The target is a nucleotidyltransferase domain-containing protein from Bacillaceae.

Target sequence: MYGLSQYSKGELTSIIMSHIDETLDDFDLDIKKIAIIGSRLYGNFHAESDLDIVIEYSGTEREDDVFHNLMEEPLYIDHIKVDFLPYWDLNGEGIGNRKHIVLFDDSYHYY

Starting nanobody, numbered sequentially along the chain: DVQLVESGGGLVQPGGSLRLSCAASESFFYMFKWAWYRQGPGEQRELVAVIERRGKATYADSVKGRFTISRDNAKNMVYLLMSNLRPEDTAVYYCNRLGKNPWGQGTQVTVSS

Backbone model:
Amino acid sequence: MYGLSQYSKGELTSIIMSHIDETLDDFDLDIKKIAIIGSRLYGNFHAESDLDIVIEYSGTEREDDVFHNLMEEPLYIDHIKVDFLPYWDLNGEGIGNRKHIVLFDDSYHYY
Amino acid sequence: DVQLVESGGGLVQPGGSLRLSCAASESFFYMFKWAWYRQGPGEQRELVAVIERRGKATYADSVKGRFTISRDNAKNMVYLLMSNLRPEDTAVYYCNRLGKNPWGQGTQVTVSS
């Protein structure tokens, strides 16, 4: 799975979600979507490449503050660094048209 | 694969109280927002209350001050405490992930004078 063949999508999601929840516990933010992006979704990625994770959120917390906190509490999965890329939804689409795999989606459909 | 089982409904007199429960079979329950909806006879389903990941709650104007939504992330449970019930609160009540499939069967609340 994305160069992490010993992990199912469910196992990978659980590790990433638990880390995000713990790391952002002190922040008042509404997590909308979490997705894998970047080179590991393509067939020619480097084995040493980071695992890139977008976190789309809403609320009043500044992107720079969220990013800084995530950087101070690094996550490694099988020695691969996970790069967290928080994106405040009022800045537009974090994922955009990029190839991605959604791990978590709490977007509201009916409002 | 989410399964939602609502319980705690029943027949109650105006002014009474009920506590609804929702058991959710969701692995990432603690990360999601959860909501209660209701649907009266011949009516569209309407949002009643929402509880966010960290416990912040919002309510429809018609129930504000009378209903309290809560969650227990350790037990994967959502609750709705209903106080000072009125005949217009009569409905089938559903817990749900912000209007997304699937839906449970709901629990009937009947408030009759």

All structures and binding outcomes here are computed predictions, not measurements.

The first trial is R54Y, in the binder's CDR2, and the variant is predicted to bind far less tightly than the starting design. R54 forms a salt bridge with target loop residue D25 and hydrogen-bonds to its backbone. With tyrosine, the binder has no reliably modelled position on the target. Losing a positive charge beside this acidic loop is a plausible cause. The starting design remains the current lead.

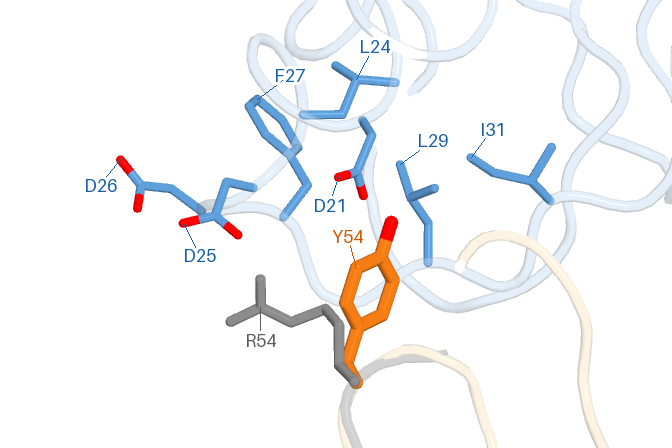
R54Y overlaid on the earlier pose near target D21, D25, D26 and F27, with the old side chain gray, the new one orange and target residues blue. The close-ups each come from a single predicted structure, whose polar contacts are dashed; some don't hold up in repeat predictions, and the text doesn't count them.

Checked in silico, L98V in CDR3 looks like an upgrade. Valine rests against target Y108 just as leucine does. Elsewhere, binder M31 gains contact with target I31, and binder K100 with target D106. The shorter side chain may let its neighbours settle closer while keeping a hydrophobic partner for the ring. The L98V variant becomes the current lead.

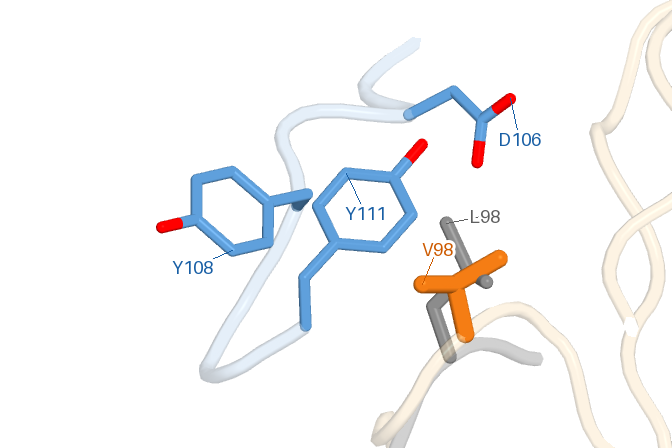
L98V with target D106, Y108 and Y111.

The binder with F32Q, in CDR1, is predicted to be a much weaker hit than the current lead. F32 lies against target F104 and D106, where a strand runs into a loop, and the glutamine variant yields no trustworthy complex. A flexible polar amide is probably a poor substitute for a flat, nonpolar ring next to F104. F32 stays.

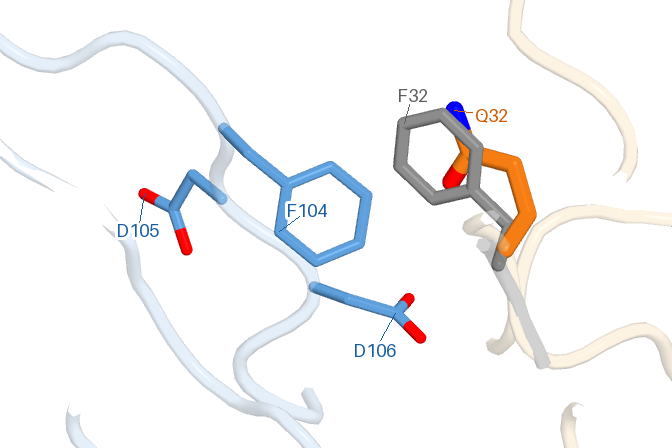
F32Q overlaid on the earlier pose, with target F104, D105 and D106.

Next, R54I is predicted to reduce affinity. In the current lead, R54 lies along target D25, D26 and F27 and hydrogen-bonds to the backbone of D25 and F27. The isoleucine side chain cannot donate such bonds and touches target D28 instead. Binder R53 picks up a hydrogen bond to the backbone of target F27, but binder K33 loses its salt bridge to target D106 and its hydrogen bond to that residue's backbone. The cost appears to spread beyond the swapped position, and the swap is dropped.

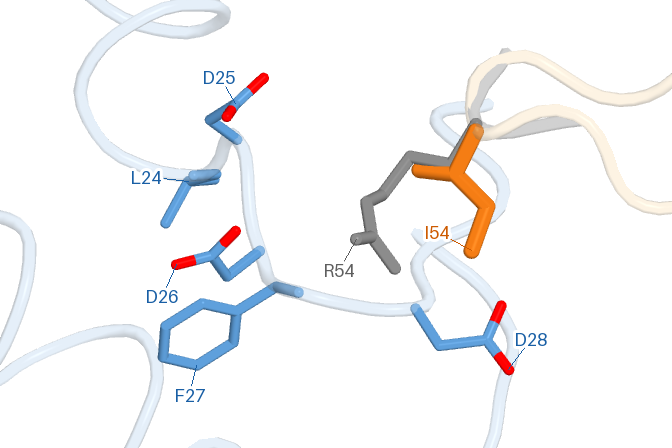
R54I with target L24, D25, D26, F27 and D28.

The F28Y variant, in CDR1, is computed to be a far weaker binder than the current lead. Both rings sit against T13, S14 and M17 on a target helix, so the contacts do not explain the drop. The added hydroxyl may be too bulky or too polar for this spot. The current lead is unchanged.

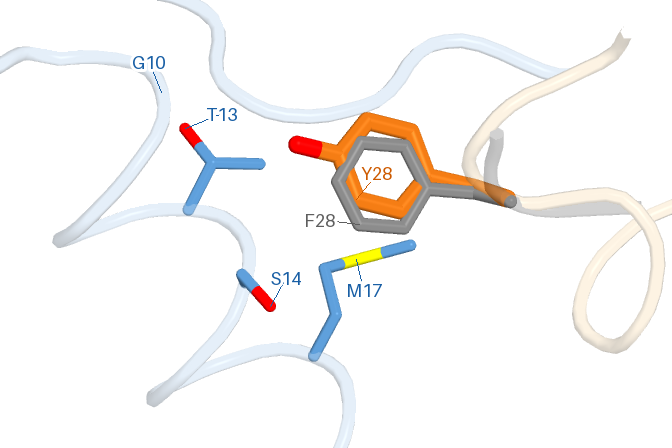
F28Y with target G10, T13, S14 and M17.

If R53E is made in CDR2, predicted binding is much poorer. R53 forms a salt bridge with D21 on the target helix and touches target I31. The glutamate variant cannot be placed with confidence. It removes the positive partner for D21 and puts a negative charge near an acidic surface, which probably adds repulsion. R53 is kept.

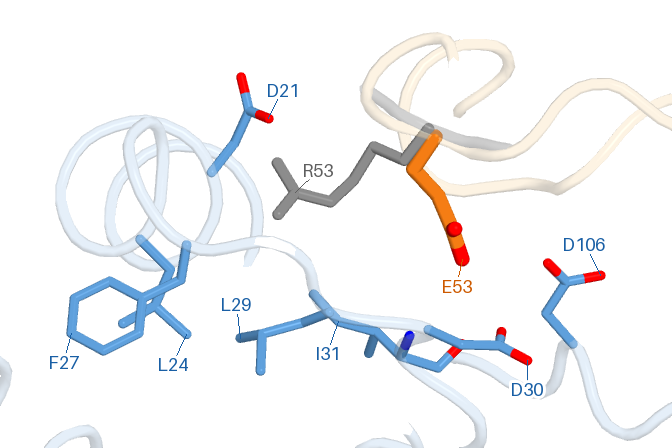
R53E overlaid on the earlier pose, with target D21, L24, F27, D30 and I31.

With F28L, the modelled complex is tighter than with the current lead. Where phenylalanine spans target T13, S14 and M17, leucine touches only M17. Other contacts also go: binder M31 with target I31, binder K33's close contact with target D30, and binder K100's hydrogen bond to the backbone of target S107. These losses do not account for an improvement. Taken with F28Y, the result suggests that a smaller nonpolar side chain fits better beside M17. The current lead is now F28L+L98V.

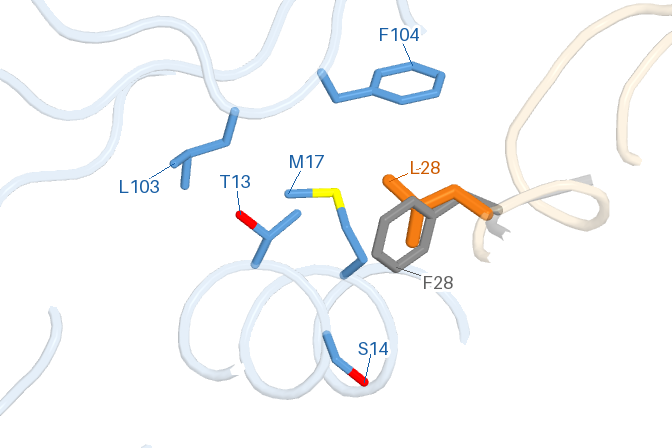
F28L with target T13, S14, M17, L103 and F104.

Computationally, N101V in CDR3 also looks like an upgrade. Neither asparagine nor valine makes a lasting contact with the target here. However, binder K33 again lies against target D30, and binder R54 gains close contact with target D25. Any benefit is presumably indirect, perhaps through the shape of CDR3. The swap is carried forward, making F28L+L98V+N101V the current lead.

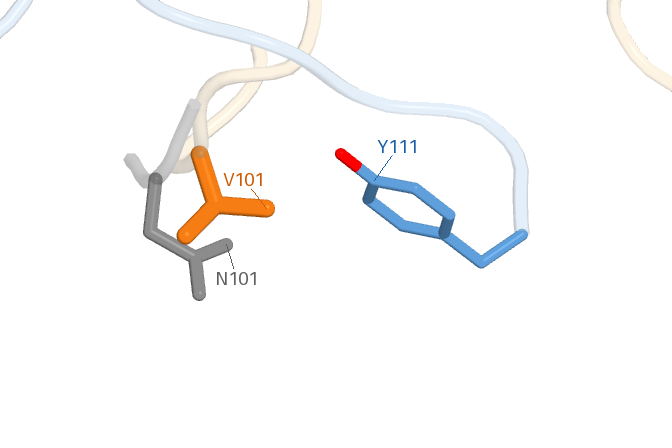
N101V with target Y111.

The binder with E52D, in CDR2, comes out as a much weaker predicted hit. E52 sits near the like charges of target D28 and D30. The shorter aspartate has no consistent contact with the target, and binder R54 loses its close contact with target D25. Withdrawing an acid from other acids might be expected to help, so the contacts explain little. Glutamate may support the arrangement of CDR2, and it is retained.

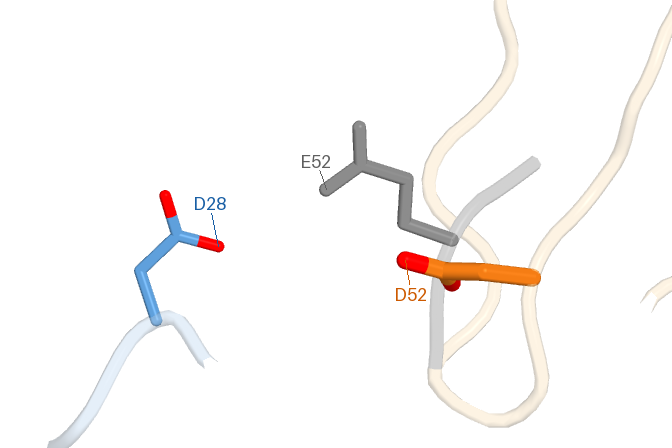
E52D with target D28.

In the modelled complex, K33R in CDR1 is a strongly affinity-reducing swap. K33 forms salt bridges with target D30 and D106 and hydrogen-bonds with D106 through both residues' backbones, despite the positive target K32 nearby. Arginine keeps the hydrogen bonds and the D106 salt bridge. It still touches D30 but no longer pairs with its charge, and it fits less closely against D106. New contacts from binder M31 to target I31 and binder E52 to target D30 do not compensate. The site seems to need lysine's shape as well as its charge, so K33 stays.

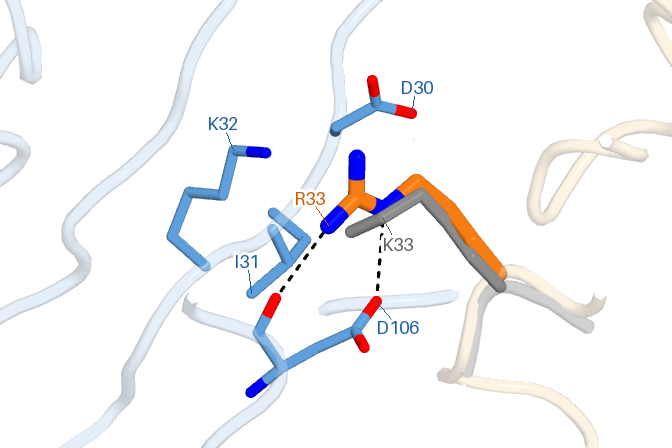
K33R with target D30, I31, K32 and D106.

The R53G variant is predicted to be a far weaker binder than the current lead. Glycine removes the side chain that pairs with target D21, and no dependable binding arrangement emerges. Since glycine adds no negative charge, repulsion alone probably does not explain the R53E result. Losing the arginine appears costly in itself, though glycine may also loosen CDR2. The swap is discarded.

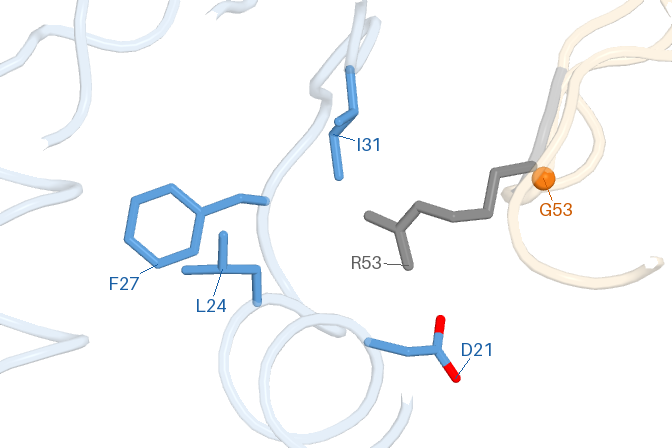
R53G overlaid on the earlier pose, with target D21, L24, F27 and I31.

If K33H is made, binding is expected to be much poorer. K33 links target D30 and D106, whereas the histidine variant has no convincing modelled fit. Histidine is shorter, more rigid and mostly uncharged at neutral pH, so it is unlikely to serve both aspartates. As with K33R, the lysine is kept.

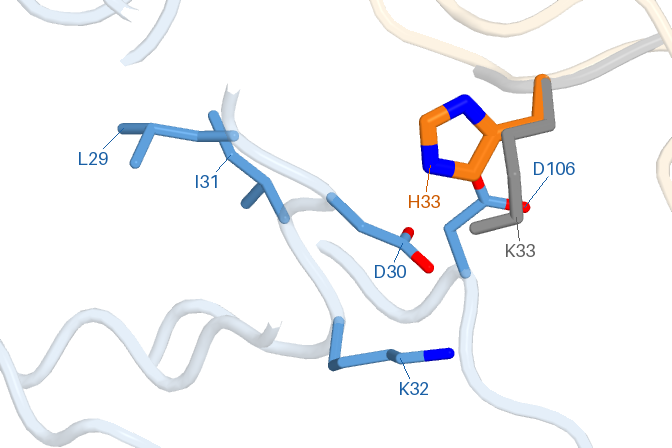
K33H overlaid on the earlier pose, with target D30, I31, K32 and D106.

With R54V, the complex is predicted to be far less tight than with the current lead. R54 lies against target D25, pairs with its charge and hydrogen-bonds to its backbone. The valine variant's placement is too uncertain to assign contacts. Like isoleucine, valine lacks the reach, charge and side-chain donors that seem to suit this loop. R54 remains.

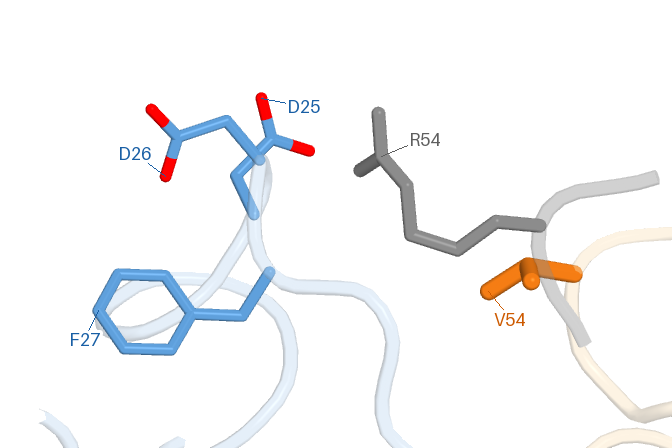
R54V with target D25, D26 and F27.

Checked in silico again, now on the current lead, R54Y looks like a large downgrade. This time contacts can be assigned: tyrosine touches target D25 and hydrogen-bonds to both the side chain and the backbone of target D21. Binder L47 and V98 also gain contact with target Y110. Arginine's salt bridge and backbone hydrogen bond to D25 are gone, however, and the new interactions apparently cannot replace them. The current lead stands.

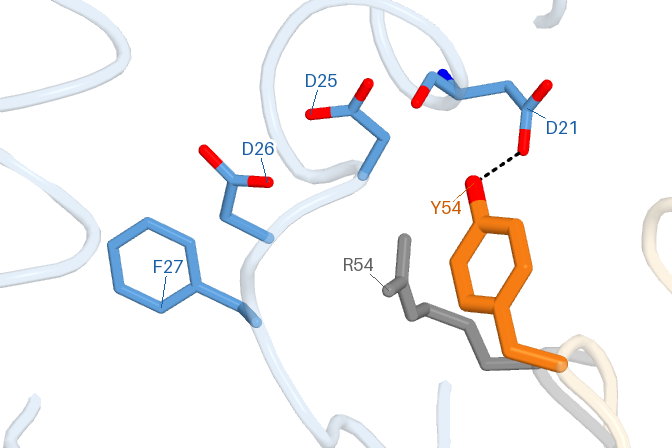
R54Y with target D21, D25, D26 and F27.

The binder with F32N is a much weaker hit by prediction. F32 covers target F104 and D106, and with asparagine no credible complex is obtained. Amides of both lengths give the same result, which points to a need for a large nonpolar surface here. F32 is retained.

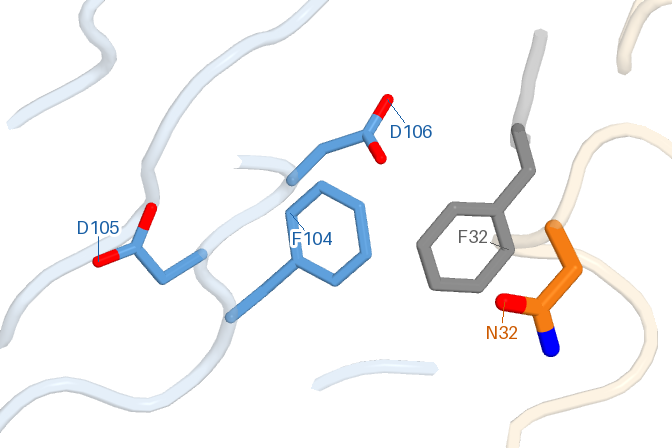
F32N with target F104, D105 and D106.

For the binder on its target, R53M is predicted to reduce affinity sharply. Methionine keeps much of arginine's length but cannot form the salt bridge with target D21, and the variant's position on the target is unresolved. Together with R53E and R53G, this suggests that the positive charge matters more than simply filling the space. The swap is not carried forward.

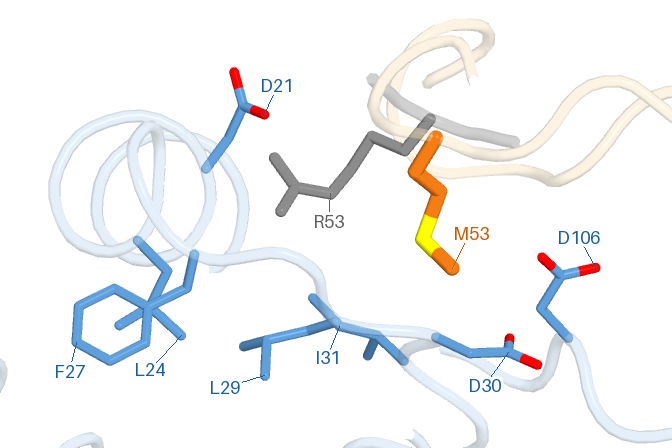
R53M overlaid on the earlier pose, with target D21, L24, F27, D30 and I31.

The best design overall is F28L+L98V+N101V. It is predicted to bind far better than the starting nanobody, although its modelled interface is only moderately confident.

Final sequence: DVQLVESGGGLVQPGGSLRLSCAASESLFYMFKWAWYRQGPGEQRELVAVIERRGKATYADSVKGRFTISRDNAKNMVYLLMSNLRPEDTAVYYCNRVGKVPWGQGTQVTVSS

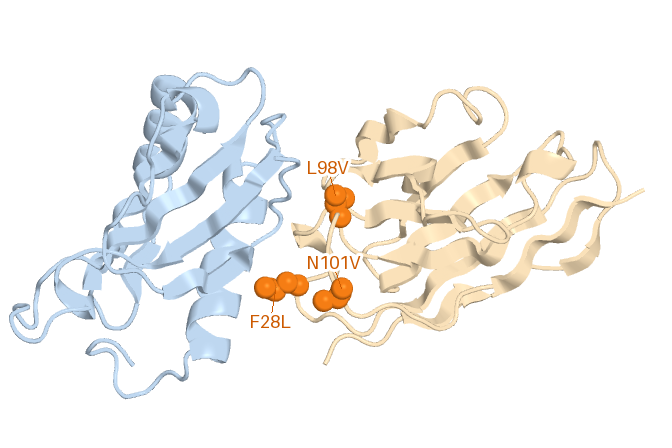
The whole final complex, with the target pale blue, the binder pale orange and the side chains from F28L, L98V and N101V as orange spheres.

Against this target, the predictions favor a binder that meets its aspartates with well-placed positive side chains. Binder position 33 wants lysine, bridging target D30 and D106. Position 53 wants arginine for target D21, and position 54 wants arginine for the target loop around D25. Binder K56 and K100 add salt bridges to target D28 and D105 respectively, though neither is tested by a swap.

The favored nonpolar contacts are a phenylalanine at binder position 32 against target F104, a leucine at 28 against target M17, and a valine at 98 against target Y108. Binder M31, lying against target M17, D21 and F104, and binder Y30, beside target S18 and D21, also contribute contacts but are untested. Valine is preferred to asparagine at binder position 101, apparently for indirect reasons.

The predictions argue against neutralizing either binder arginine or reversing the charge at 53, and against histidine at 33 or a polar amide at 32. They also disfavor the seemingly conservative binder swaps K33R, E52D and F28Y. On this surface, side-chain size and reach appear to matter alongside charge, and extra contacts do not by themselves mean better predicted binding.